# Fitting a nanobody to the response regulator RegX3

The site on Flavobacterium RegX3, an OmpR-family two-component response regulator, posed a problem of mixed chemistry. A helix bearing methionine and isoleucines lay among charged side chains and loops with exposed backbone. A binder had to cover the greasy surface without stranding polar groups away from water.

Target sequence, possibly a single domain: MNTIPNLLIIENDTMTSDILSIILEREKFNLTIAKDGNEAISLVQKKPFDLILIAILIPPRSGLEVINYLSKNYPNIPIVALSNLADEEKTVEEAFQLGVSDFIAKPFNPNELLLRIKRLLKK

Starting nanobody (VHH), 121 residues: EVQLVESGGGLVQPGGSLRLSCAASGSIISIYNMAWYRQAPGKGRELVAGIQSTGYAIYADSVKGRFTISRDNAKNTLYLQMNSLRPEDTAVYYCAFRIEDRDTREFETYWGQGTLVTVSS

Computed backbone of the complex, before any changes:
Amino acid sequence: MNTIPNLLIIENDTMTSDILSIILEREKFNLTIAKDGNEAISLVQKKPFDLILIAILIPPRSGLEVINYLSKNYPNIPIVALSNLADEEKTVEEAFQLGVSDFIAKPFNPNELLLRIKRLLKK
Amino acid sequence: EVQLVESGGGLVQPGGSLRLSCAASGSIISIYNMAWYRQAPGKGRELVAGIQSTGYAIYADSVKGRFTISRDNAKNTLYLQMNSLRPEDTAVYYCAFRIEDRDTREFETYWGQGTLVTVSS
């Protein structure tokens, strides 16, 4: 049985979230967008998600703090991090240590984005 | 200080074509994403087309197949070729660039002032 996956996108940049929305809605995913970490935490407490896509740099909280919260409190939801090319290698390594399931570099290849998301949603 | 200037808007009949341009100037370290948005009277601003620095382009369903986004990296200029224009394409069109700001060293989004496109008989 195939249900429509619910994805949470945590991204403060409207242009990026608009682009992601077009790509992901074409694939028939249900999308919810949080512009910051506080909104994201509130949303995960209110409804279920099948995958979380999160920008590492989001105000007022760092994306790493949000990743830590989500991995500890919702360990069964895969987290895909969006990293900027300018992000330090140490930040990427810390996100893996916190339990991120995969990374996608920004700017991203739409086909690679979809492949990685679909792989994590298979289960 | 980064500035974006749109041009190419105007009045055109249904079925016609226009080419919008958006030139960026100022202290630019890197450009991450570029996009065209539009805002029709009484409506919210919506993404029309986006193009990433890698060249990957995406289009809103309402314009796919009719509009083509492109860019000239050497000139920091973004284009929107609009073909088969319809009255519902009437809007103020804005360009937006997500750019690493030389002063803050953070990525910020800059917007142009807008260019009016009117599609009417």

Every structure and binding outcome described here was computed, and none was measured. Residues are numbered sequentially along each chain, not by an antibody scheme. At each step, a script made swaps in the best design so far, called the reference.

## Step 1: Position 54

Asparagine in place of the binder's Thr54, in CDR2, was predicted to enhance affinity. Threonine had rested against the target's Pro107. Asparagine kept that contact and added a hydrogen bond to the backbone of the target's Phe108, probably because its amide reached farther than the threonine hydroxyl. This variant became the reference.

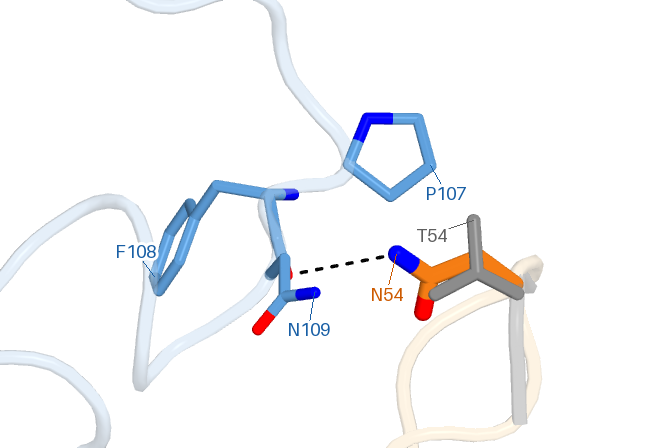
Asparagine in place of Thr54 near the target's Pro107, Phe108 and Asn109, with the old side chain gray, the new one orange and target residues blue. Dashes in these pictures mark polar contacts in a single prediction; only those that persist from model to model count as bonds in the text.

## Step 2: Positions 33 and 103

With isoleucine in place of Asn33 in CDR1 and valine in place of Asp103 in CDR3, predicted binding went up. Asn33 had touched the target's Met15, while isoleucine reached Ile19 as well, bringing hydrocarbon to a greasy stretch of helix. Neither residue at 103 held a steady contact.

Nearby, the binder's Ile58 gained contact with Ile19, and its Ala96 and Thr109 met Met15 as its Ala35 lost touch. Ile33 seemed the likelier cause, but the swaps were not tested separately. Both were carried forward.

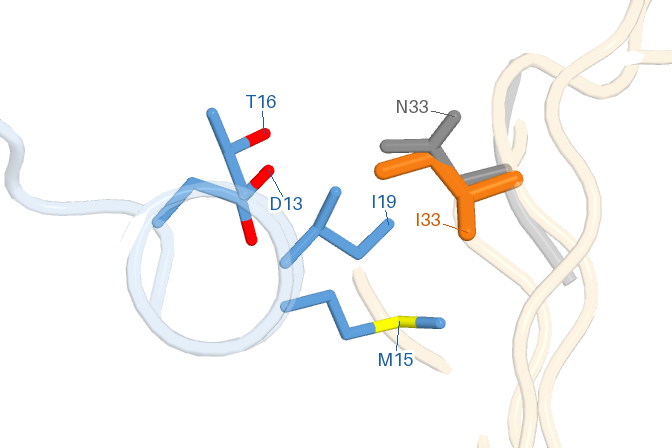
Isoleucine in place of Asn33, near the target's Met15, Thr16 and Ile19.

## Step 3: Positions 32 and 56

All told, the variant with serine in place of Tyr32 in CDR1 and phenylalanine in place of Tyr56 in CDR2 was modelled to bind about as well as the reference. Serine gave up the ring's contacts with the target's Lys106 and Pro107. Phenylalanine still lay against the target's Asn109 and Pro110 but lacked the hydroxyl to hydrogen-bond with Asn109. Neither loss appeared costly at this stage, and the reference stood.

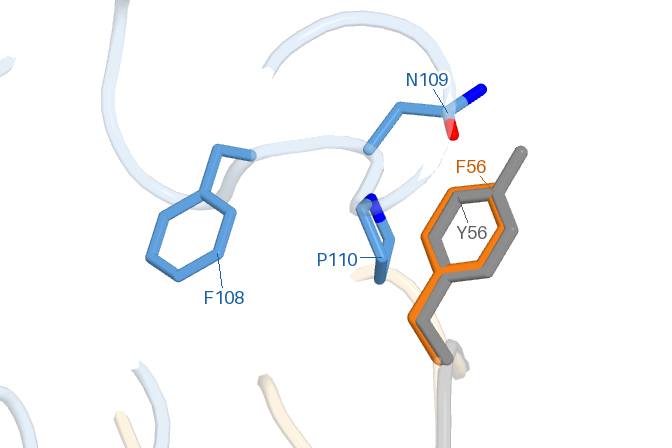
Phenylalanine in place of Tyr56, near the target's Phe108, Asn109 and Pro110.

## Step 4: Position 32

Versus the reference, leucine in place of the binder's Tyr32 probably gave an equally good binder in the prediction. Leucine touched the target's Lys106 and Pro107 just as tyrosine had, suggesting that an aliphatic group could cover the lysine's carbon chain and the proline ring. Tyrosine was retained.

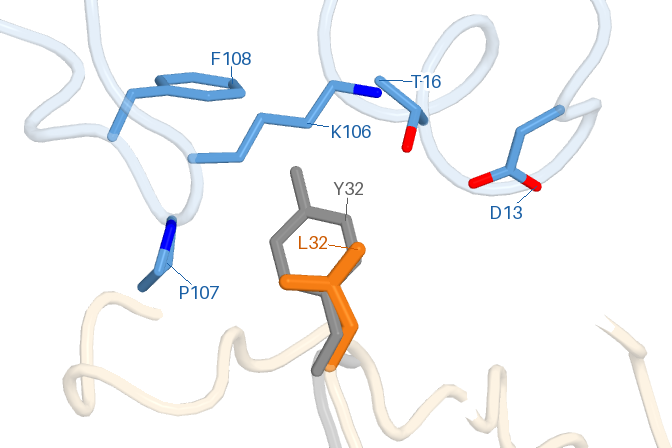
Leucine in place of Tyr32, near the target's Lys106 and Pro107.

## Step 5: Position 33

Introducing leucine in place of the binder's Ile33 was expected to leave binding intact. Both isomers contacted the target's Met15 and Ile19, so the patch seemed to accept a hydrophobe of this size wherever it branched. Isoleucine stayed.

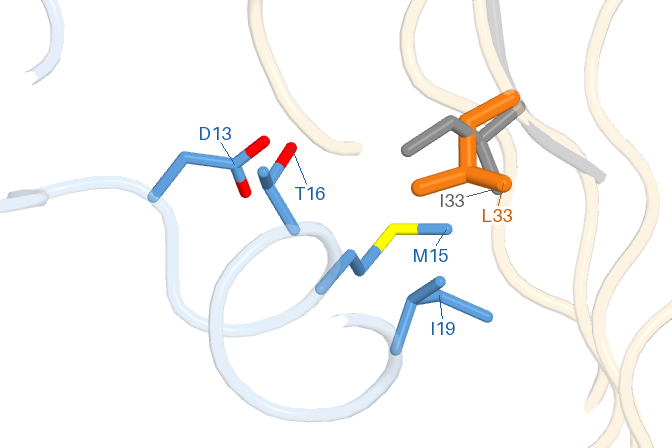
Leucine in place of Ile33, near the target's Met15 and Ile19.

## Step 6: Positions 58 and 97

For leucine in place of Ile58 in CDR2 with isoleucine in place of Phe97 in CDR3, computed binding was on par with the reference. Leu58 kept the target's Ile19 and Ile23 but lost Ile22. Phe97 had only grazed the target's Met15, and its replacement made no lasting contact. The helix remained largely covered, which may explain the tolerance. Neither swap was kept.

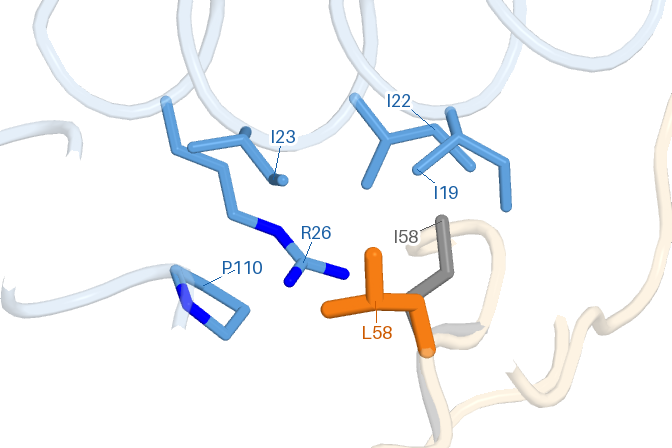
Leucine in place of the binder's Ile58, near the target's Ile19, Ile22 and Ile23.

## Step 7: Positions 32 and 56

Tryptophan in place of Tyr32 with histidine in place of Tyr56 was predicted to be affinity-neutral. The larger indole added the target's Thr16 to Lys106 and Pro107. Histidine stayed against the target's Asn109 and Pro110 without the hydrogen bond.

In CDR3, Arg105 formed a salt bridge with the target's Glu88 and Phe107 met the target's Asn84, while Thr109 left Met15. The added contacts brought no net benefit, and the reference was unchanged.

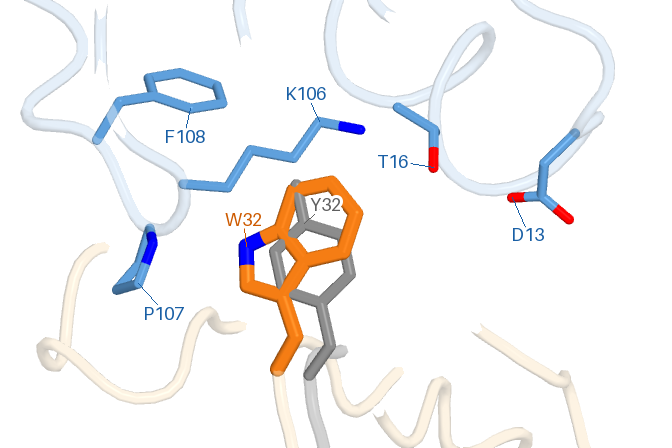
Tryptophan in place of Tyr32, near the target's Thr16, Lys106 and Pro107.

## Step 8: Positions 32 and 56

With glutamine in place of Tyr32 and isoleucine in place of Tyr56, modelled binding was flat. Glutamine traded the target's Lys106 and Pro107 for a hydrogen bond to its Asn84, perhaps an even exchange. Isoleucine touched the target's Asn109 and Pro110 with neither a ring nor a hydrogen bond. The pair was dropped.

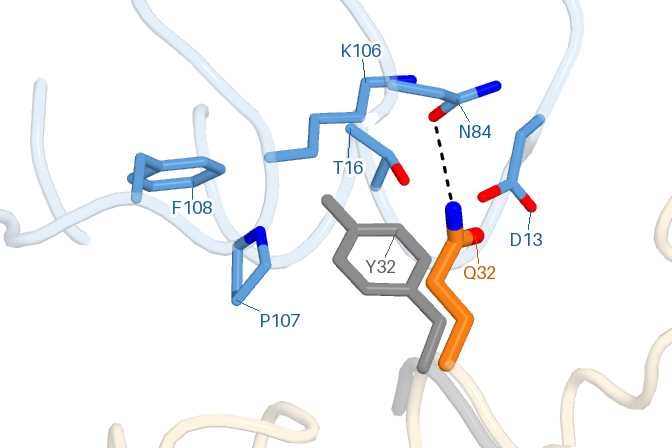
Glutamine in place of Tyr32, near the target's Asn84, Lys106 and Pro107.

## Step 9: Position 56

All told, asparagine in place of the binder's Tyr56 made no real difference to predicted binding. The shorter side chain lost the target's Asn109 entirely and kept only Pro110. Because this swap came alone, it was the clearest sign that tyrosine's ring and hydrogen bond contributed little. The reference stood.

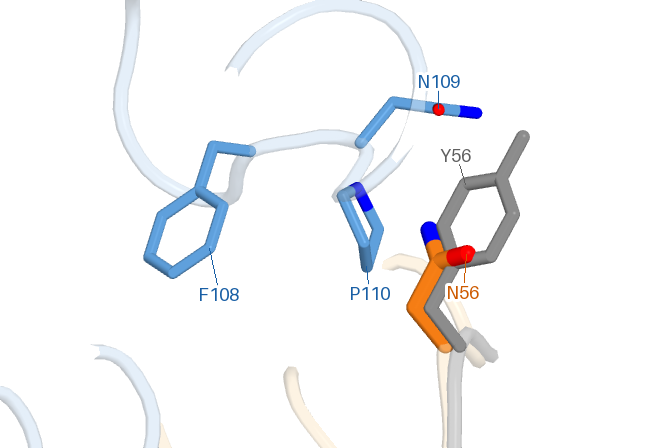
Asparagine in place of Tyr56, near the target's Asn109 and Pro110.

## Step 10: Positions 56 and 98

Versus the reference, the variant with serine in place of Tyr56 and leucine in place of Arg98, in CDR3, was probably the stronger binder by computation. Serine only brushed the target's Phe108 and Pro110. Leucine kept arginine's contacts with the target's Asp13 and Met15 but gave up the salt bridge to Asp13.

Farther along CDR3, Glu100 gained a hydrogen bond to the target's Asn84, and Arg105 formed hydrogen bonds involving its own backbone and that of Asn84. A neutral side chain beside Met15 may have been cheaper to bury and let the loop settle differently. Earlier tolerance at 56 pointed toward Leu98, although neither swap was isolated. The pair entered the reference.

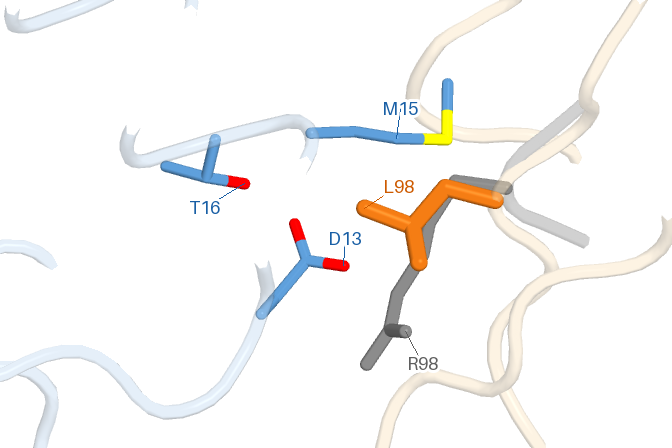
Leucine in place of Arg98, near the target's Asp13, Met15 and Thr16.

## Step 11: Positions 100 and 107

Introducing tyrosine in place of Glu100 and alanine in place of Phe107, both in CDR3, was expected to lower binding. Tyr100 lost the hydrogen bond to the target's Asn84 and lay against the target's Ile58 instead. Ala107 touched the target's Leu57, whereas the phenyl ring had covered Asn84 and Lys106.

The binder's Arg105 also shifted to the target's Ile58, losing its hydrogen bonds with Asn84 and its contact with Leu85. The new hydrophobic contacts apparently could not replace the hold on the Asn84 loop. Both swaps were discarded, their separate effects unknown.

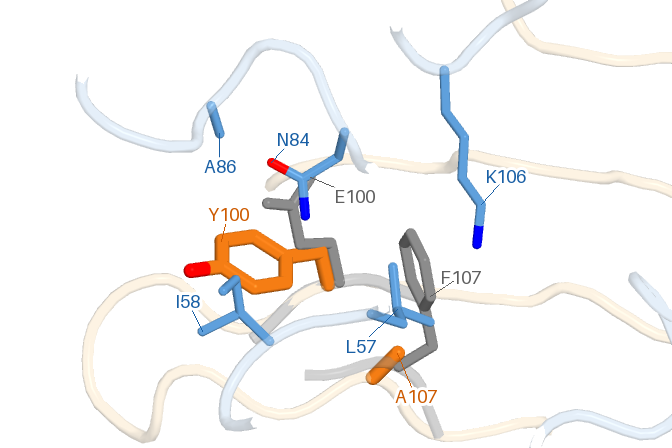
Tyrosine in place of Glu100 and alanine in place of Phe107, near the target's Leu57, Ile58, Asn84 and Lys106.

## Step 12: Positions 32 and 58

For arginine in place of Tyr32 with leucine in place of the binder's Ile58, computed binding was weaker than that of the reference. Arginine kept the target's Lys106 and Pro107 and hydrogen-bonded to Asn84, but brought a positive charge close to the lysine. Leu58 held the target's Ile22 and Ile23 and lost Ile19.

The binder's Glu100 and Arg105 both lost their hydrogen bonds with Asn84. Since Leu58 had been tolerated in step 6, repulsion or competition from Arg32 was the more plausible cause, though unproven. The reference was kept.

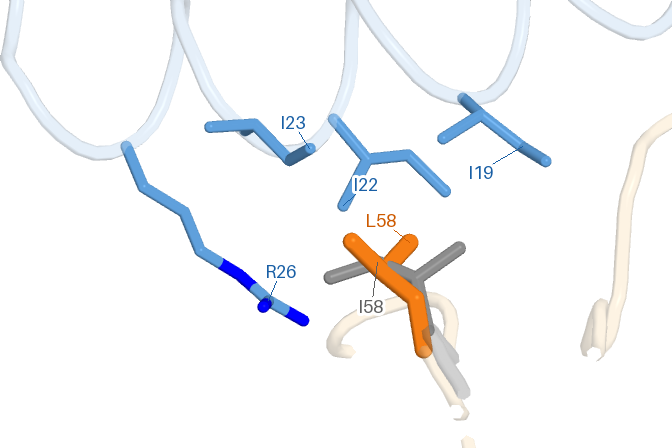
Leucine in place of the binder's Ile58, near the target's Ile19, Ile22 and Ile23.

## Step 13: Position 59

Glutamate in place of Tyr59, in CDR2, was predicted to be affinity-neutral. This position hydrogen-bonded to the target's Arg26 through its backbone, which glutamate preserved, and the new charge formed no salt bridge. Elsewhere, the binder's Ile58 met Arg26, its Glu106 met the target's Ile58, and its Thr109 left Met15. Tyrosine stayed.

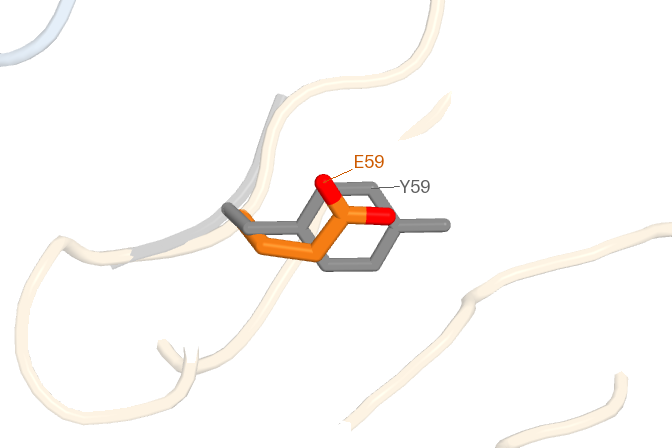
Glutamate in place of Tyr59, with no target residue close enough to be drawn.

## Step 14: Positions 33 and 98

With arginine in place of Ile33 and histidine in place of Leu98, predicted binding went sharply down. The modelling yielded no reliable arrangement of the complex, so new contacts could not be read. In the reference, Ile33 had covered the target's Met15, Thr16 and Ile19, and Leu98 its Asp13 and Met15. Putting charged and polar groups together over the methionine plausibly disrupted the hydrophobic core of the interface. Neither swap was kept.

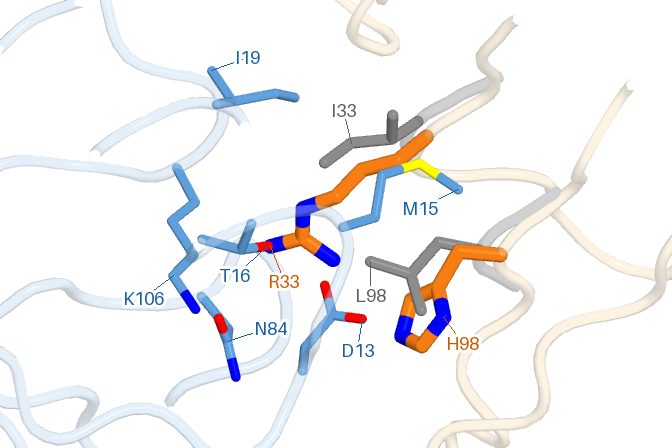
Arginine in place of Ile33 and histidine in place of Leu98, with the target's Asp13, Met15, Thr16 and Ile19.

## Step 15: Position 32

All told, histidine in place of the binder's Tyr32 was modelled to bind more weakly. Histidine left the target's Lys106 and Pro107 and made only glancing contact with Asn84. The binder's Arg105 again lost its hydrogen bonds with Asn84 and its contact with Leu85.

Varied residues had been tolerated at 32, but all before step 10. Tyrosine may have come to matter by supporting the newer CDR3 arrangement, and it was retained.

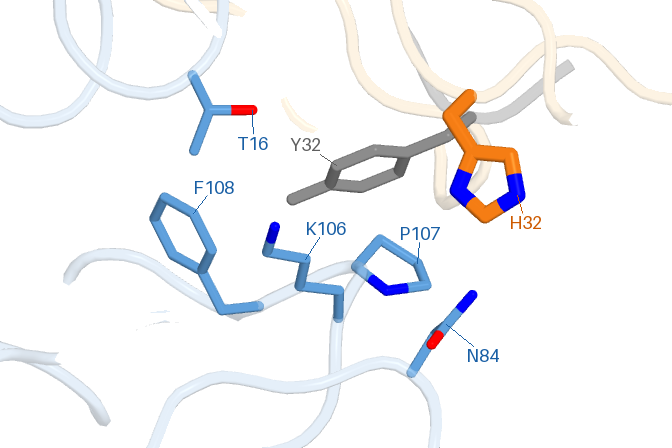
Histidine in place of Tyr32, near the target's Asn84, Lys106 and Pro107.

## The final design

The best design was the reference set in step 10, which carried Ile33, Asn54, Ser56, Leu98 and Val103. It was predicted to bind far better than the start, with a confidently modelled interface.

Final sequence: EVQLVESGGGLVQPGGSLRLSCAASGSIISIYIMAWYRQAPGKGRELVAGIQSNGSAIYADSVKGRFTISRDNAKNTLYLQMNSLRPEDTAVYYCAFLIEDRVTREFETYWGQGTLVTVSS

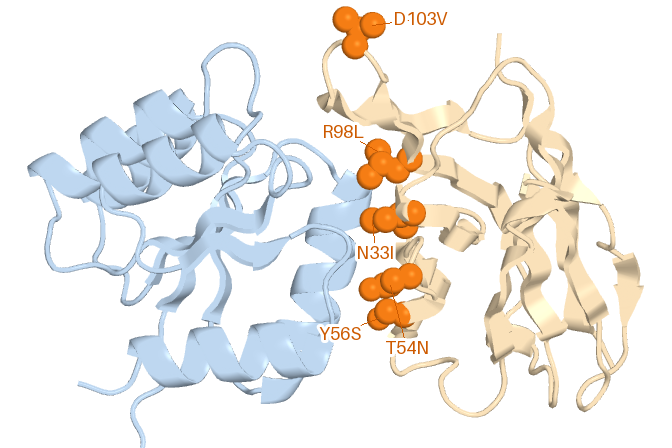
The whole final complex, with the target pale blue, the binder pale orange and side chains that differ from the start as orange spheres.

## What this target wants

The predictions favored hydrophobic cover over the target's Met15, Ile19, Ile22 and Ile23, supplied by the binder's Ile33, Leu98, Ile58 and framework Leu47. Leucine served equally at 33. Around this core, they favored amides at binder positions 52 and 54 to hydrogen-bond with the backbone of the target's Phe108. The binder's Tyr37 and Asp61 paired with the target's Asp18 and Arg26, but were never varied.

The favored CDR3 held the target's Asn84 loop through Glu100, Phe107 and Arg105, the last also forming salt bridges with the target's Asp87 and Glu88. With that arrangement in place, tyrosine was preferred at binder position 32. Positions 56 and 59 were permissive, and the salt bridge to the target's Asp13 appeared dispensable.

The predictions argued against polar or charged replacements at 33 and 98 together, against arginine or histidine at 32 near the target's Lys106, and against swaps that pulled CDR3 away from Asn84.